User: How can a nanobody grip an exposed strand where acidic, basic and greasy side chains crowd together beside a helix? The target is an HPr domain-containing protein from Propionispora.

Target sequence: MTRRSVEIISKNSLHPRRAAVFARAAGHFKCEIAVINGDYRVDGKSILGLISLEPQQGARIIIETDGEDEVRAVETLAKILEGQQI

Starting nanobody: QVQLQESGGGLVQAGGSLRVSCAASGRTSSIKVTAWFRQAPGKEREFLAAMDVGGWTYYGDSVRGRFTISRDYAKNSVDLQLDGLRPEDTAVYYCAAGVVVRISTRPEPWDYWGQGTQVTVSS

Modelled complex:
């Protein structure tokens, strides 16, 4: 299991279009993927789940991956989330 | 609107197993997530596991690897298999349901609760 924390600069980082990009990338990995905002968890492969998180500016989102490709997955998904902050 | 009924609790020896089931009735199409919590005497409700409508599962750290959440399509229930039971697992086990796909490890955001089923583990 691998975890990576990403600070949200824009509250729009998981807007529907951006959530779709993240979920699509996550779907290419075999590992389990959770996206965590405080006490909330969602399936990282679910667009609707990701939209439901509604992170505020300054929130720290945790990407949790568990499986054979967990390291590659967490690195890829963290970069996507970091890139969606602009 | 939604009623939840737990079943399957009882008395079991340490090292034993039980399966608890959560049956939903009413406006069940509104349910997006189902979870199991437990509450031991003198303690707060503790998140155990949850399953969303798509079958995605998430486990609390204290029970990961011992408990398994699953959907029983024949019974239309969300079940929790309790394996390797210990006396400290003695608690009332509660089913909860939510209408949003996100899972909370806190009890407050859940929309519906069952009455609970007692699980007692003897030494």
């Amino acid at each position: 299991m691998t975890r990576r924390s990403v600070e949200i600069i824009s509250k729009n980082s998981l807007h529907p279009r951006r959530a779709a990009v993240f979920a699509r990338a996550a779907g290419h990995f075999k590992c389990e993927i959770a996206v965590i905002n405080g006490d909330y968890r969602v399936d990282g492969k679910s667009i609707l789940g990701l939209i439901s998180l509604e992170p505020q500016q300054g929130a720290r989102i945790i990407i949790e991956t568990d499986g054979e490709d967990e390291v590659r997955a967490v690195e890829t998904l963290a970069k996507i989330l970091e890139g969606q902050q602009i | 609107q939604v009623q939840l009924q737990e079943s399957g609790g009882g008395l079991v020896q340490a090292g034993g197993s039980l399966r608890v089931s959560c049956a939903a009735s009413g406006r069940t199409s509104s349910i997006k997530v189902t979870a199991w919590f437990r509450q031991a005497p003198g303690k707060e409700r503790e998140f155990l596991a949850a399953m969303d409508v798509g079958g995605w599962t998430y486990y609390g750290d204290s029970v990961r690897g011992r408990f398994t959440i699953s959907r029983d399509y024949a019974k239309n229930s969300v079940d929790l298999q309790l394996d390797g039971l210990r006396p400290e697992d003695t608690a009332v086990y509660y089913c909860a349901a939510g209408v949003v796909v996100r899972i909370s490890t806190r009890p407050e955001p859940w929309d519906y609760w069952g009455q609970g089923t007692q699980v007692t583990v003897s030494s």

Expert: It has to accommodate those charges while finding surface to pack against. Here the binder's CDR2 and CDR3 loops flank the target's stretch from Asp39 to Asp43, with CDR3 also reaching the helix. All structures and outcomes are computed, with no laboratory measurement behind them. Numbering is sequential along each chain, without an antibody scheme.

User: Is the first trial, isoleucine 103 to histidine in CDR3, an improvement?

Expert: No, it is a large predicted step backward. Ile103 hydrogen-bonds, backbone to backbone, with the target's Arg41. With histidine, no reliable pose emerges, so the cause is unclear.

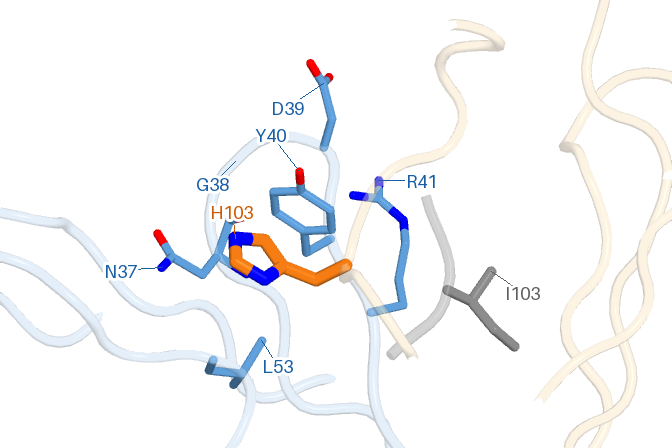
Isoleucine 103 to histidine, overlaid on the earlier pose near target Tyr40 and Arg41, with the old side chain gray, the new orange and target residues blue. Here and below, any dashes link polar atoms that lie close in one sampled model; only those that persist from model to model count as bonds in the text.

User: True or false: proline 109 to alanine, also in CDR3, outperforms the start.

Expert: True, as predicted, and it becomes the best design so far. Pro109 rests against the target's Tyr40, which alanine only grazes. The binder's Tyr58 also leaves target Ala34, and its Thr105 loses contact with target Asp39 and Arg41. These losses don't explain a gain, though alanine may let the loop settle more comfortably.

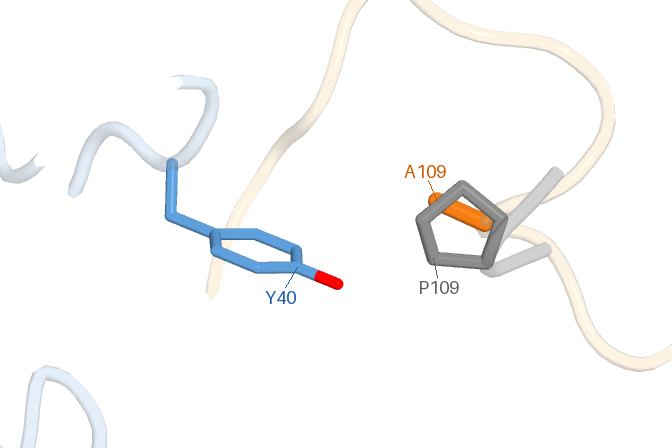
Proline 109 to alanine, beside target Tyr40.

User: Is aspartate 52 to asparagine, in CDR2, beneficial, detrimental or neutral?

Expert: Detrimental, by prediction. Asp52 sits near the target's like-charged Asp43, which asparagine hardly touches. Among other shifts, the binder's Trp56 trades its hydrogen bond with target Glu32 for one with the Ile33 backbone, and framework Arg64 approaches target Arg3. One repulsion may be replacing another.

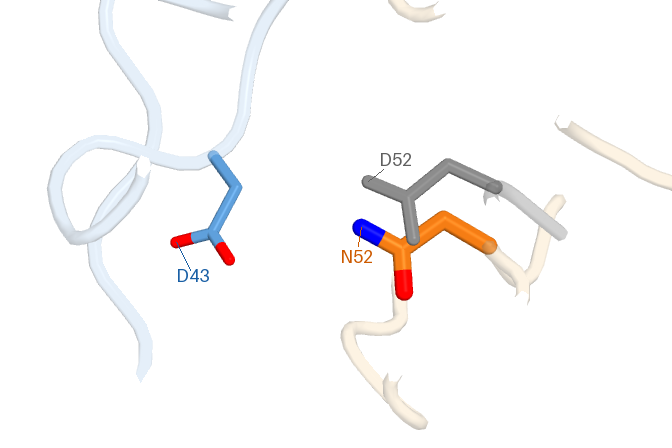
Aspartate 52 to asparagine, near target Asp43.

User: Does arginine 106 to tyrosine, in CDR3, bind more tightly?

Expert: No, predicted binding is far weaker. Arg106 packs against the target's Asp39 and forms a salt bridge with it. Tyrosine yields no dependable pose, plausibly because it cannot supply that positive charge.

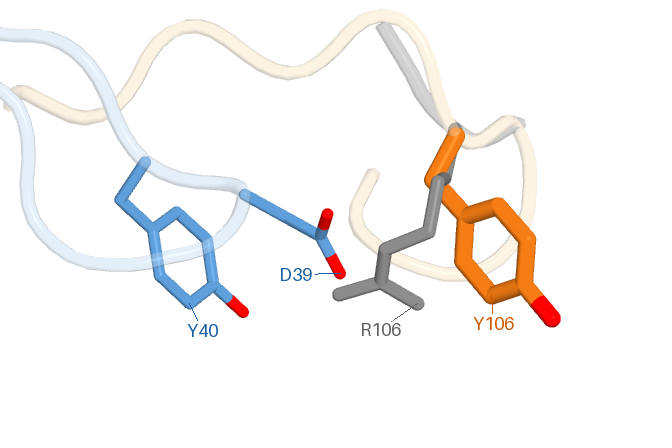
Arginine 106 to tyrosine, overlaid on the earlier pose by target Asp39 and Tyr40.

User: Does serine 104 to proline, in CDR3, compromise recognition?

Expert: Yes, modelled recognition suffers. Both residues lie against the target's Tyr40, and the binder's Thr105 and Arg106 even gain hydrogen bonds to target Asp39. The contacts don't account for the decline.

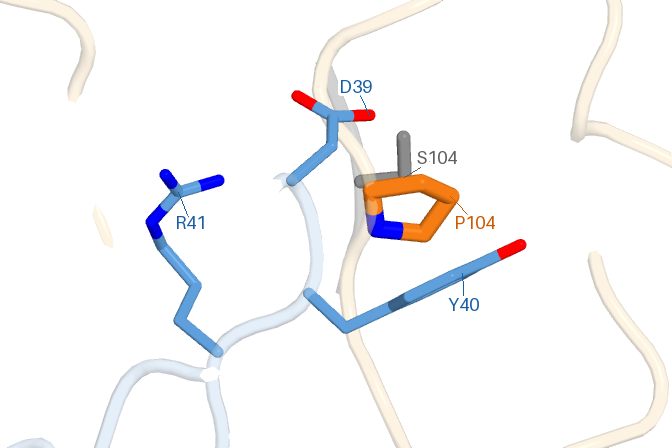
Serine 104 to proline, with target Asp39, Tyr40 and Arg41.

User: Weaker or stronger: tyrosine 58 to glutamate, in CDR2?

Expert: Much weaker, in the prediction. Tyr58 lies against the target's Arg41 and hydrogen-bonds to it. Glutamate might seem a natural partner for that arginine, but the binder adopts another pose, where Glu58 pairs with target Arg3. The ring probably offers packing that charge cannot replace.

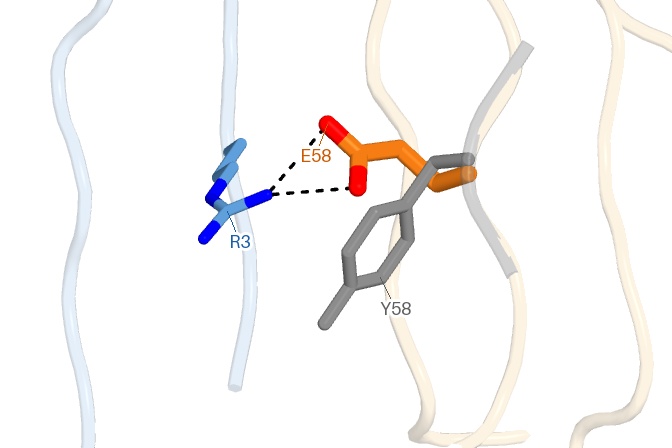
Tyrosine 58 to glutamate near target Arg3, with the old binder overlaid on the new pose.

User: Is serine 104 to valine an improvement on the best design so far?

Expert: No, it is a predicted setback. Valine keeps serine's contact with the target's Tyr40 and adds one with Asp39. Since proline also falls short, this spot may prefer a small, polar residue.

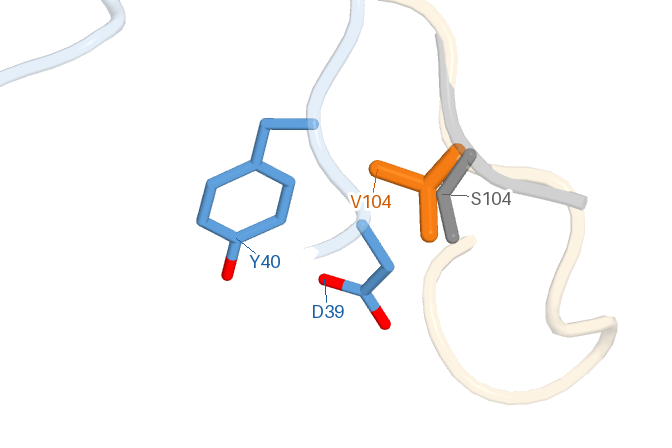
Serine 104 to valine, beside target Asp39 and Tyr40.

User: True or false: isoleucine 103 to phenylalanine comes out ahead.

Expert: False, it is expected to underperform. Phenylalanine keeps the backbone bond to the target's Arg41 and adds packing there, while the binder's Trp56 loses its hold on that arginine. The binder's Tyr58 regains target Ala34, and its Arg64 pairs with target Asp66, without compensating. As with histidine, a ring may fit this position poorly.

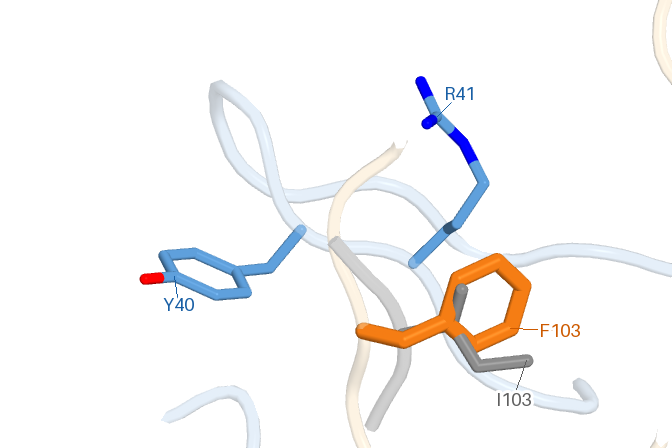
Isoleucine 103 to phenylalanine, with target Tyr40 and Arg41.

User: Which label suits arginine 102 to serine, in CDR3?

Expert: Strongly detrimental, as computed. Arg102 touches the target's Tyr40 and Ser52 and hydrogen-bonds to the Ser52 backbone, linking strand and helix. Serine is presumably too short for that span, and the variant has no trustworthy pose.

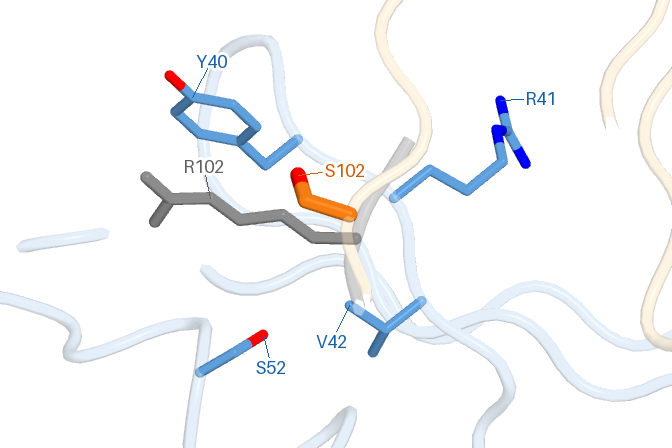
Arginine 102 to serine, overlaid on the earlier pose near target Tyr40 and Ser52.

User: Does tryptophan 56 to phenylalanine, in CDR2, tighten binding?

Expert: Yes, predicted binding is tighter, and the edit is carried forward. Phenylalanine covers the same target residues: Ala34, Arg41, Val42 and Asp43. Tryptophan's hydrogen bond to target Glu32 disappears, as does the one from binder Tyr58 to target Arg41. Packing seems to matter more here, and the smaller ring may sit better.

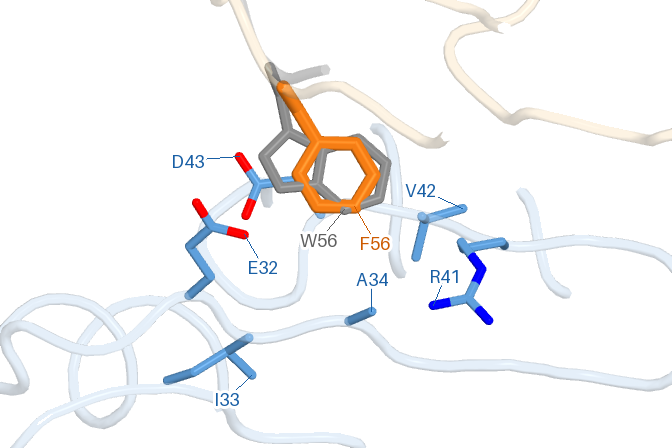
Tryptophan 56 to phenylalanine, with target Glu32, Ala34 and Arg41 to Asp43.

User: With Phe56 in place, does aspartate 52 to asparagine compromise recognition?

Expert: Yes, severely, in the prediction. Asparagine removes the like-charge pairing with the target's Asp43 but finds no lasting partner. The binder's Tyr58 recovers its hydrogen bond to target Arg41, while its Val101 comes away from target Leu48, which may contribute to the drop.

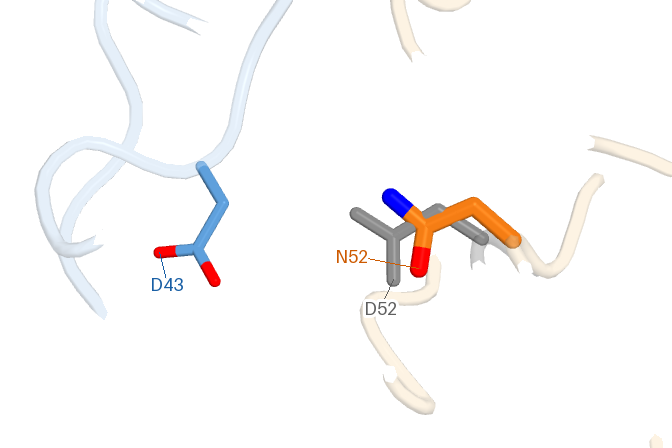
Aspartate 52 to asparagine in the Phe56 design, near target Asp43.

User: Weaker or stronger: valine 101 to proline, in CDR3?

Expert: Stronger, as modelled, making this the best design so far. Both residues rest against Leu48 on the target's helix, so the contacts alone don't explain it. Proline may stiffen the loop in a useful shape while preserving the nonpolar contact.

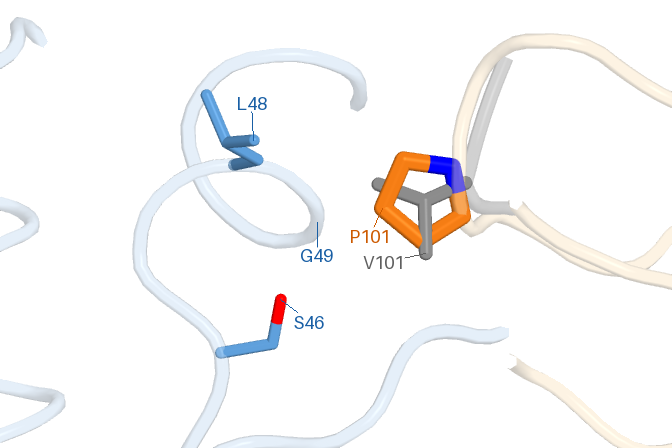
Valine 101 to proline, with target Ser46, Leu48 and Gly49.

User: Is aspartate 52 to tyrosine an improvement?

Expert: No, it is a large predicted loss. Where aspartate merely sits near the target's Asp43, tyrosine packs against Val42 and Asp43 and bonds to the Asp43 backbone. The binder's Pro101 also reaches target Gly49, but its Phe56 loses target Arg41 and Val42. The new ring appears to crowd out a more useful one.

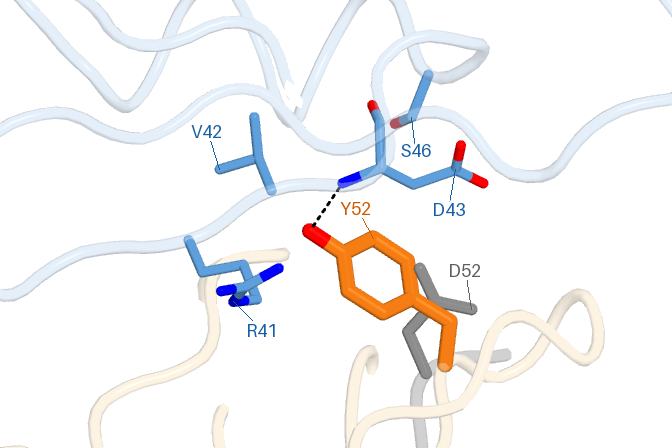
Aspartate 52 to tyrosine, with target Arg41, Val42 and Asp43.

User: True or false: aspartate 52 to serine outperforms the best design so far.

Expert: False, the two are predicted to roughly tie, so Asp52 stays. Serine drops the like-charge pairing with the target's Asp43 and makes no consistent contact, while the binder's Pro101 gains target Gly49. The charge thus seems neither essential nor very costly, and its removal alone doesn't explain asparagine's results.

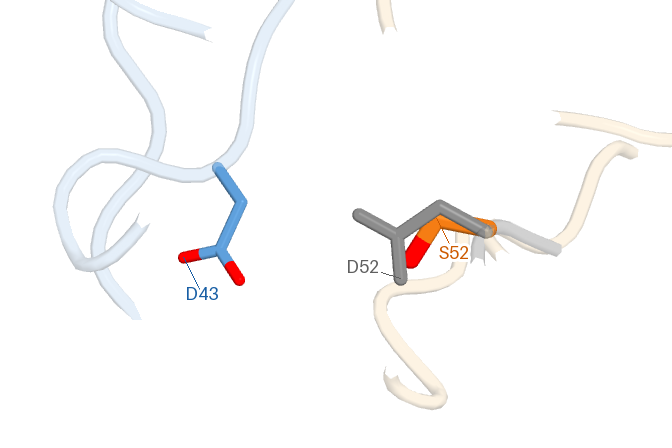
Aspartate 52 to serine, near target Asp43.

User: How would you label arginine 102 to serine, now alongside Phe56 and Pro101?

Expert: Again strongly detrimental, by prediction. Arginine's contact with the target's Tyr40 and its bond to the Ser52 backbone vanish. The binder shifts to another pose, with Ser102 just brushing target Thr2, Arg3, Arg4 and Val74. This suggests that Arg102 anchors the loop.

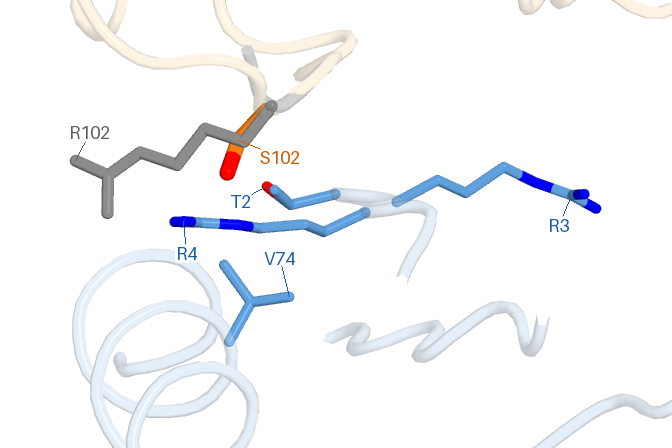
Arginine 102 to serine near target Thr2, Arg3, Arg4 and Val74, with the old binder overlaid on the new pose.

User: Does isoleucine 103 to proline bind more tightly?

Expert: No, binding is expected to be far weaker, and no credible pose appears. Proline lacks a backbone NH and restricts the chain, which could disrupt the backbone pairing with the target's Arg41. Histidine and phenylalanine retain that NH yet also lose, so side-chain shape probably matters too.

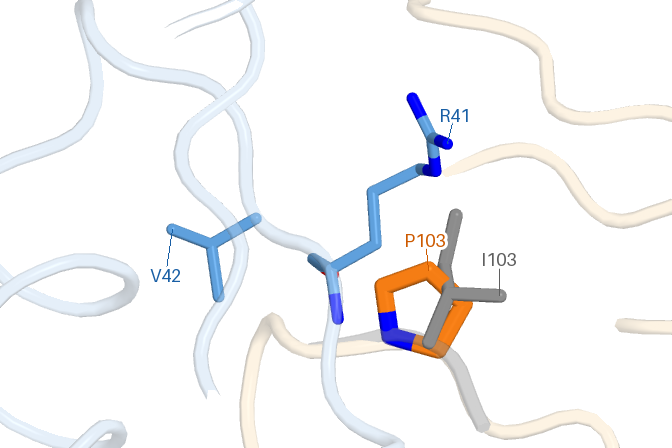
Isoleucine 103 to proline, overlaid on the earlier pose by target Arg41 and Val42.

User: Which design is best overall?

Expert: The one combining proline 109 to alanine, tryptophan 56 to phenylalanine and valine 101 to proline. It is predicted to bind far better than the start, with a confidently modelled interface.

Its sequence: QVQLQESGGGLVQAGGSLRVSCAASGRTSSIKVTAWFRQAPGKEREFLAAMDVGGFTYYGDSVRGRFTISRDYAKNSVDLQLDGLRPEDTAVYYCAAGVVPRISTRPEAWDYWGQGTQVTVSS

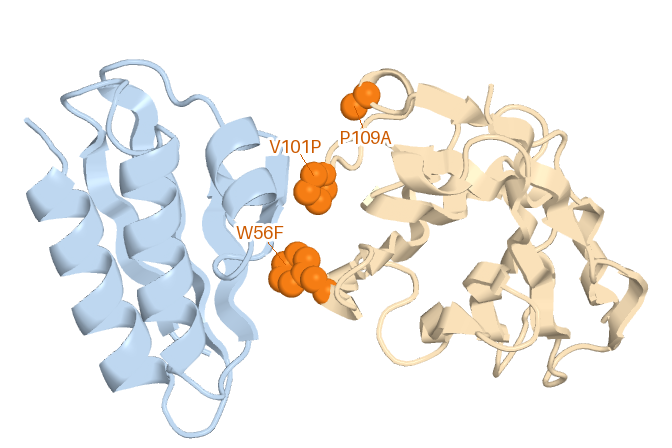
The final complex, with the target pale blue, the binder pale orange and the side chains that differ from the start as orange spheres.

User: What does this target want from a binder?

Expert: The predictions favor aromatic packing from CDR2, with Phe56 over the target's Ala34 and Arg41 to Asp43, and Tyr58 against its Arg41. In CDR3 they favor two long, positive side chains: Arg102 reaching the target's Tyr40 and Ser52 backbone, and Arg106 pairing with its Asp39. Between them, Ile103 bonds to the target's Arg41 backbone and a small Ser104 rests on its Tyr40. Proline suits binder position 101, against target Leu48, while alanine is preferred at 109.

They disfavor rings at binder position 103, proline or valine at 104, glutamate at 58, serine at 102 and tyrosine at 106. Position 52 accepts aspartate or serine, but fares worse with asparagine or tyrosine. Extra contacts alone are a poor guide here, especially when they come at the expense of existing packing.